# Nanobody substitutions against the anti-sigma F factor antagonist

Target, the anti-sigma F factor antagonist from Bacillota: MDIATQIVGDILIVKLIGELDMHSVPGFRDKIIKVMDNNLLKHLVLNLKEVRFIDSSGLGAILGRYRYLNKKGGRVLLVGLKPQVAKIFKMAGILKIMKVYDSEKLAVQELDEGGLKNA

Starting nanobody, numbered sequentially along the chain: QVQLVESGGGLVQAGGSLRLSCAASRSVSIIFMMGWYRQAPGKQRELVADIGEDGYTEYADSVKGRFTIARDNAKNTAYLQMNSLKPEDTAVYYCNALVLQGGLRELWGQGTQVTVSS

Structure prediction before any mutation:
């Protein structure tokens, strides 16, 4: 699994390529936590367009970041899901709590507009 | 219906130890996260410790180094070892779990009182 990160304001954008499973979850989790804590980031955008497979460990890792960030007023937004992954997320109920956007730009835009609306 | 059964609270002297247990019924498909929140009188409920299916743990800053969370996936049970207890740890402790049971569900225990006397 390949991981690319980008920071926009207080947002971490993470692009994943490959599989998010019991073998790749530690690297995924450790990268996100290190970057977000070192830079005091609030929001997470997960680009899953290139994720071919996710198991229960992968779902748990995403849900763990969701719970952690929500406690601090942060959000987790998703970008793109392959059809098989979308089925899994829908069946697990993840799409009830995390919205999916067509692009990173749209997800970032949602976070910026939400902030302006509350300001 | 899935339930969380908590045990292990009580009264203890400052500097003492307690261990909390929280068990979920066998009917859950997956337990993604288990953990404890606490609420002292007049305060908001706060996270104490959380543990994922793969054993990854997160702690509130106020309890780091004193509390340890562990999980036995075969028994659907989490344990919170609380050492070096302080009067400010006095609260009702609520077990919490995020599970897959026909969909994503968040479960709460009934709460258990922990009282730390000086």
């Amino acid at each position: 699994m390949d991981i690319a990160t980008q920071i926009v304001g207080d947002i971490l954008i993470v692009k994943l390529i490959g599989e998010l499973d019991m073998h790749s979850v530690p690297g995924f989790r450790d990268k996100i936590i290190k970057v977000m804590d070192n830079n005091l980031l609030k929001h997470l955008v997960l680009n899953l367009k290139e994720v071919r497979f996710i198991d229960s460990s992968g779902l748990g890792a995403i849900l763990g970041r969701y719970r952690y960030l929500n406690k601090k007023g942060g959000r987790v937004l998703l970008v793109g899901l392959k059809p098989q992954v979308a089925k899994i997320f829908k069946m697990a109920g993840i799409l009830k709590i995390m919205k999916v956007y067509d692009s990173e730009k749209l997800a970032v835009q949602e976070l910026d507009e939400g902030g302006l609306k509350n300001a | 219906q899935v339930q969380l059964v908590e045990s292990g609270g009580g009264l203890v002297q400052a500097g003492g130890s307690l261990r909390l247990s929280c068990a979920a019924s066998r009917s859950v498909s997956i337990i993604f996260m288990m953990g404890w929140y606490r609420q002292a009188p007049g305060k908001q409920r706060e996270l104490v410790a959380d543990i994922g299916e793969d054993g990854y743990t997160e702690y509130a800053d106020s309890v780091k180094g004193r509390f340890t969370i562990a999980r036995d996936n075969a028994k659907n049970t989490a344990y919170l070892q609380m050492n070096s207890l302080k009067p400010e740890d006095t609260a009702v402790y609520y077990c919490n779990a995020l599970v897959l049971q026909g969909g994503l569900r968040e479960l709460w225990g009934q709460g258990t009182q922990v009282t730390v006397s000086s």

All structures and outcomes below came from computational prediction, and none was confirmed by experiment.

## 1. Asn96Asp + Leu100Gln

These two CDR3 substitutions were expected to make little difference. Asp96 turned the binder's hydrogen bond to target Arg67 into a salt bridge. Gln100 kept leucine's contact with target Ala92 and added a hydrogen bond to the backbone of Met91. Elsewhere, framework Leu47 lost touch with target Lys71. The new polar contacts brought no net gain, and the starting design remained the baseline.

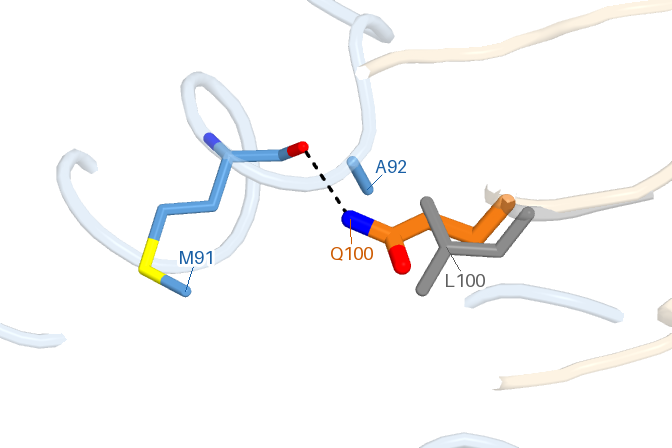
Leu100Gln beside target Met91 and Ala92, with the old side chain in gray, the new one in orange and target residues in blue. Each close-up shows one of several predicted models, with close polar atoms joined by dashes; only those that persist from model to model count as bonds in the text.

## 2. Tyr56Leu + Leu104Tyr

By the model, this mutant was far less likely to bind. In the baseline, CDR2 Tyr56 lay against target Arg29 and Ile33, while CDR3 Leu104 touched target Leu63 and made a backbone-to-backbone hydrogen bond with Ala92. The mutant could not be placed reliably on the target, so the lost ring at 56 and the added bulk at 104 both remained possible causes.

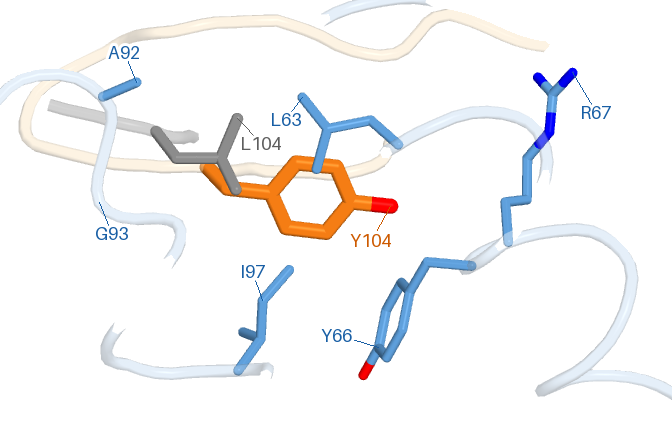
Leu104Tyr near target Leu63, Tyr66, Arg67, Ala92, Gly93 and Ile97.

## 3. Tyr56Arg

Tyr56Arg alone was expected to hurt badly, and it too yielded no dependable complex. Tyrosine offers a flat, neutral face to both the long side chain of target Arg29 and the hydrophobic target Ile33. Arginine probably gave up that fit while bringing positive charge to an already positive patch. The baseline kept its tyrosine.

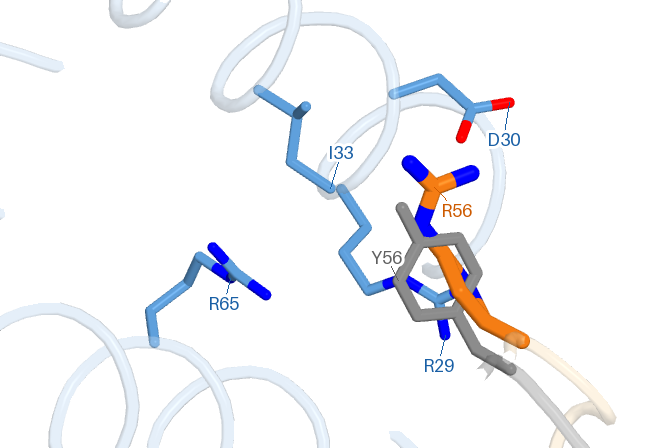
Tyr56Arg with target Arg29, Asp30, Ile33 and Arg65.

## 4. Gly52Glu

Gly52Glu made the nanobody far more likely to bind, by the model. This CDR2 glycine had made no consistent contact with the target, whereas glutamate reached Arg29 on a target helix and formed a salt bridge. The gain plausibly came from adding a complementary charge where there had been no side chain to lose. This mutant became the baseline.

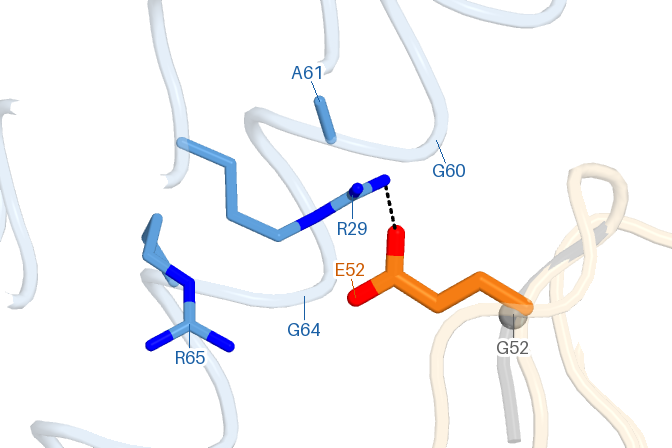
Gly52Glu facing target Arg29, Gly60, Ala61, Gly64 and Arg65.

## 5. Asp54Ile

Replacing CDR2 Asp54 with isoleucine was expected to hurt. The aspartate had formed a salt bridge of its own with target Arg29, and isoleucine rested against target Val25 and Ser57 instead. That packing apparently did not repay the loss, even with Glu52 available to the same arginine. Asp54 was retained.

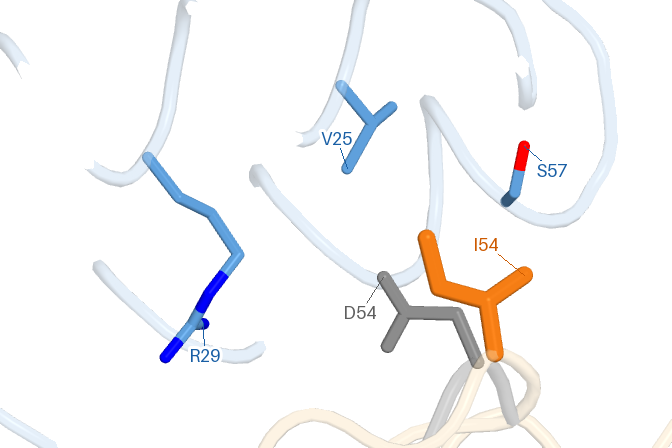
Asp54Ile among target Val25, Arg29 and Ser57.

## 6. Phe32Tyr + Leu100Gln

Together, Phe32Tyr and Leu100Gln were expected to help. In CDR1, Tyr32 covered the same helical patch as phenylalanine had: target Leu59, Gly60 and Leu63. In CDR3, Gln100 again held on to target Ala92 and added a hydrogen bond to the Met91 backbone.

That bond was the visible difference, but it had also appeared in mutant 1 without a net benefit, so neither substitution could be credited alone. Both entered the baseline, joining Glu52.

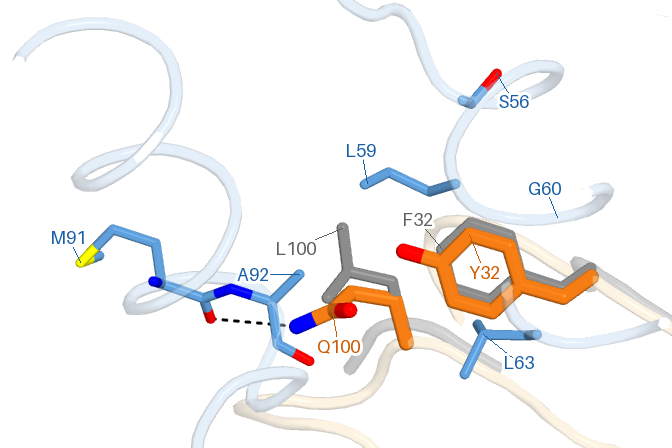
Phe32Tyr + Leu100Gln with target Ser56, Leu59, Gly60, Leu63, Met91 and Ala92.

## 7. Gln100Trp

With tryptophan at position 100, the binder was much less likely to bind, by the model. Trp100 leaned on target Met91 and Ala92 but lacked glutamine's hydrogen bond to the Met91 backbone, and binder Tyr32 picked up a contact with target Ser56. Leucine had been tolerated here without that bond, so the bulk of the indole ring was probably part of the problem. Gln100 stayed.

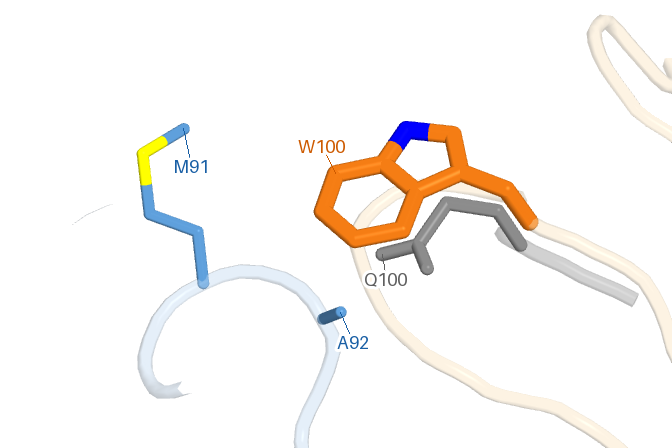
Gln100Trp next to target Met91 and Ala92.

## 8. Met33Trp + Leu104Val

This pair was expected to hurt severely. In CDR1, Trp33 added target Leu63 to methionine's contacts with Gly64 and Arg67. Val104 preserved the backbone hydrogen bond to target Ala92 but no longer reached Leu63 or Ile97, as leucine had in this baseline. Binder Asp50 gained a salt bridge with target Arg67 while binder Glu106 lost its own, and binder Glu58 came away from target Tyr68.

Crowding at 33, lost hydrophobic packing at 104, or both could have been responsible. Neither substitution was kept.

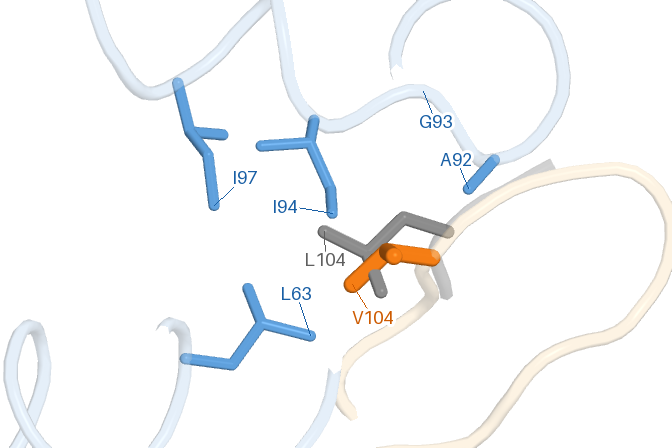
Leu104Val near target Leu63, Ala92, Gly93, Ile94 and Ile97.

## 9. Ile30Leu + Glu52Met

The model rated this mutant less likely to bind than the baseline. CDR1 Leu30 touched target Ser56 just as isoleucine had. Glu52 had by now been bridging both target Arg29 and Arg65, whereas methionine only grazed Arg29, Gly60 and Gly64. Binder Met33 also shifted from target Gly64 to Leu63, and binder Glu58 lost target Tyr68.

The missing salt bridges were the likeliest cause, in line with mutant 4, although Leu30 may have contributed. The baseline was unchanged.

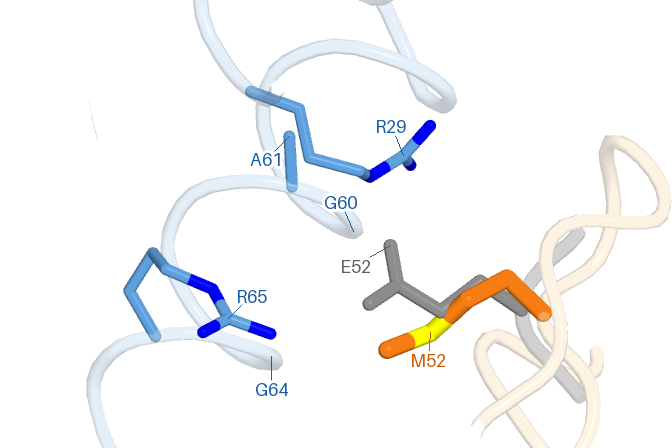
Glu52Met with target Arg29, Gly60, Ala61, Gly64 and Arg65.

## 10. Asp54Ser

Asp54Ser was expected to hurt. Serine reduced the salt bridge with target Arg29 to a hydrogen bond, and binder Glu52 lost its bridge to target Arg65. Binder Tyr32 and Glu53 gained packing against target Ser56, and Glu53 also bonded to the Ser57 backbone. These additions apparently could not make up for weaker charge pairing, so aspartate stayed.

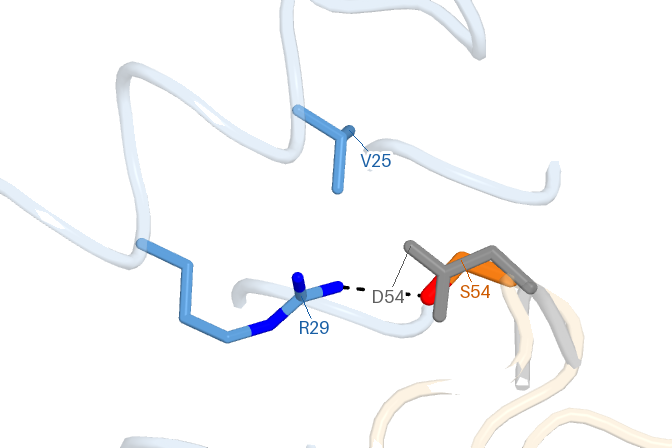
Asp54Ser beside target Val25 and Arg29.

## 11. Tyr32Leu + Glu106Ser

Binding became far less likely with Tyr32Leu + Glu106Ser, by the model, and no trustworthy arrangement of the two proteins emerged. The mutant gave up both the aromatic ring over target Leu59, Gly60 and Leu63 and the CDR3 salt bridge to target Arg67. A glycine leaves a flat stretch on a helix that a ring can cover well, so leucine may have been a poor replacement, but the two effects could not be separated. The pair was dropped.

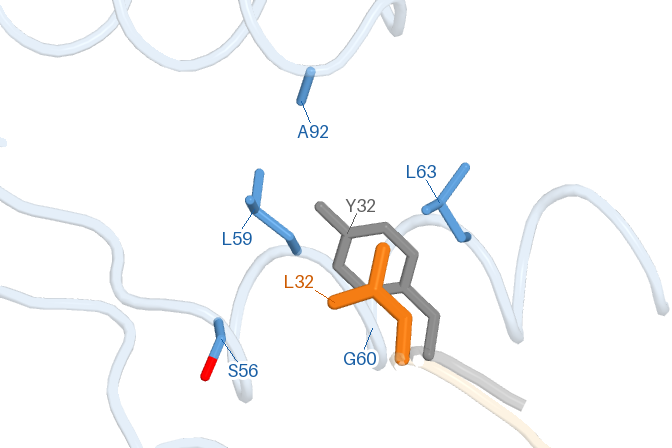
Tyr32Leu over target Ser56, Leu59, Gly60, Leu63 and Ala92.

## 12. Met33Ile + Glu53Ile

The two isoleucines were expected to help. Binder Ile33 only brushed target Leu63, Gly64 and Arg67, where methionine had packed against the last two. In CDR2, Ile53 replaced glutamate's hydrogen bond to target Ser56 with a packing contact. Binder Glu106 lost its salt bridge to target Arg67.

The contacts did not readily explain the gain, though they suggested that neither lost polar interaction was essential. Both substitutions were carried into the new baseline.

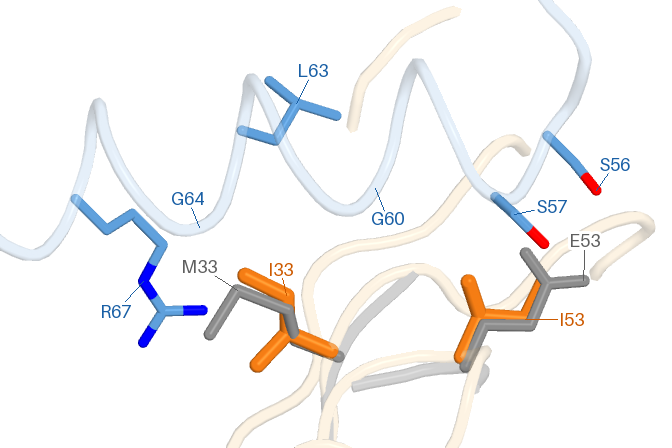
Met33Ile + Glu53Ile with target Ser56, Ser57, Gly60, Leu63, Gly64 and Arg67.

## 13. Ile33Thr + Leu104Ser

This mutant was expected to hurt greatly, and the model found no convincing way to seat it. Binder Ile33 had made only light contact, while Leu104 had sat against target Leu63 and the loop residue Gly93. Both became smaller and polar. Loss of the hydrophobic side chain at 104 was a plausible cause, but that position had never been changed alone. Neither substitution was adopted.

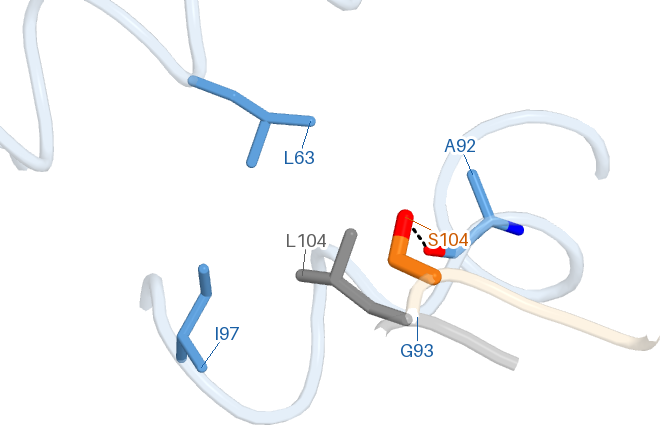
Leu104Ser near target Leu63, Ala92, Gly93 and Ile97.

## 14. Ile30Leu + Tyr56Arg

By the model, Ile30Leu + Tyr56Arg left the nanobody far less likely to bind. Leu30 again kept the contact with target Ser56. Arg56 still touched target Arg29, but it lost tyrosine's contact with target Ile33 and placed its positive charge near both Arg29 and Arg65. Binder Gln100 also lost its hydrogen bond to the target Met91 backbone.

Since Tyr56Arg had been damaging alone in mutant 3, repulsion and lost packing at 56 were the probable explanation. The baseline stood.

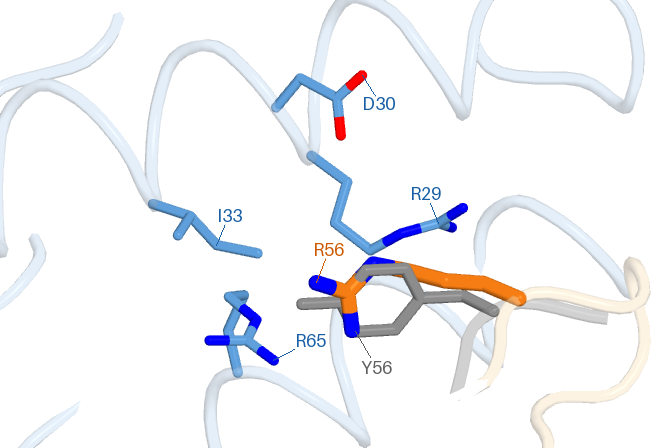
Tyr56Arg amid target Arg29, Asp30, Ile33 and Arg65.

## 15. Asp54Glu

Lengthening Asp54 to glutamate was expected to hurt. Glu54 kept the salt bridge with target Arg29 and added a contact with Val25, while binder Ile53 gained target Ser57, so the contacts alone did not account for the decline. With isoleucine and serine also unfavorable, the position seemed to prefer both the charge and the short length of aspartate, which was retained.

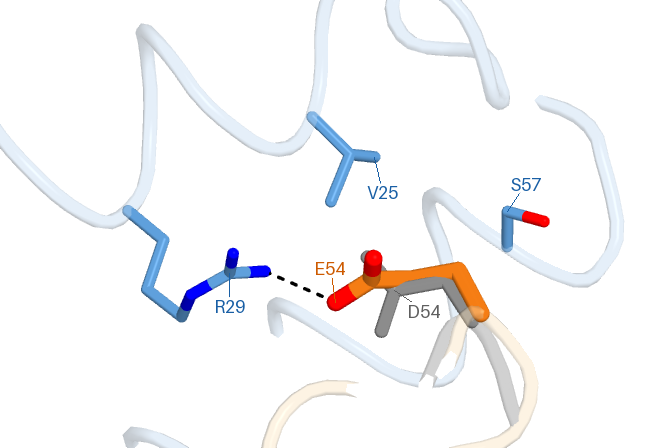
Asp54Glu with target Val25, Arg29 and Ser57.

## 16. Ile30Val

Ile30Val left the nanobody about as likely to bind as before, by the model. The shorter valine only skimmed target Ser56, against which isoleucine had packed, and binder Leu104 regained its backbone hydrogen bond with target Ala92. Close packing at position 30 therefore seemed to matter little. The baseline kept Ile30.

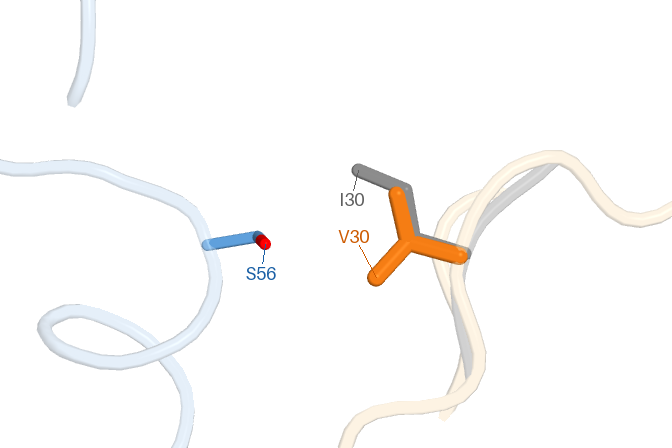
Ile30Val beside target Ser56.

## The best design

Mutant 12 was the best overall, carrying Phe32Tyr + Met33Ile + Gly52Glu + Glu53Ile + Leu100Gln. By the model, it was far more likely to bind than the starting nanobody, and its interface was predicted with confidence.

Final sequence: QVQLVESGGGLVQAGGSLRLSCAASRSVSIIYIMGWYRQAPGKQRELVADIEIDGYTEYADSVKGRFTIARDNAKNTAYLQMNSLKPEDTAVYYCNALVQQGGLRELWGQGTQVTVSS

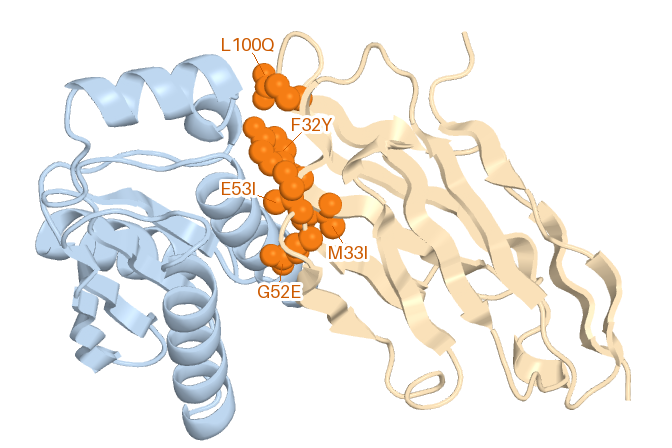
The whole final complex, with the target in pale blue, the binder in pale orange and the side chains that differ from the start as orange spheres.

## What the predictions favored against this target

At target Arg29 and Arg65, the predictions favored acidic partners in CDR2. Binder Glu52, the one substitution shown to help by itself, bridged both arginines, and Asp54 fared better than isoleucine, serine or glutamate. Beside them, binder Tyr56 supplied a neutral ring against target Arg29 and Ile33.

Across target Leu59, Gly60 and Leu63, the favored designs laid an aromatic residue at binder position 32, with Leu98 and Leu104 adding hydrophobic contact to Leu63. Isoleucines at binder 33 and 53 helped as a pair, and position 30 accepted isoleucine or valine. At target Met91 and Ala92, position 100 suited a medium-sized side chain, with glutamine able to bond to the backbone. Binder Asn96 and framework Tyr37 hydrogen-bonded to target Arg67, but added salt bridges to that arginine never came with a gain.

The predictions argued most clearly against positive charge at binder 56, tryptophan at 100 and any of the tested replacements for Asp54. Mutants that removed the acid at 52, the ring at 32 or the leucine at 104 also fared poorly, though each carried a second substitution. Extra contacts alone were a poor guide, since several mutants gained them and were still predicted to be less likely to bind.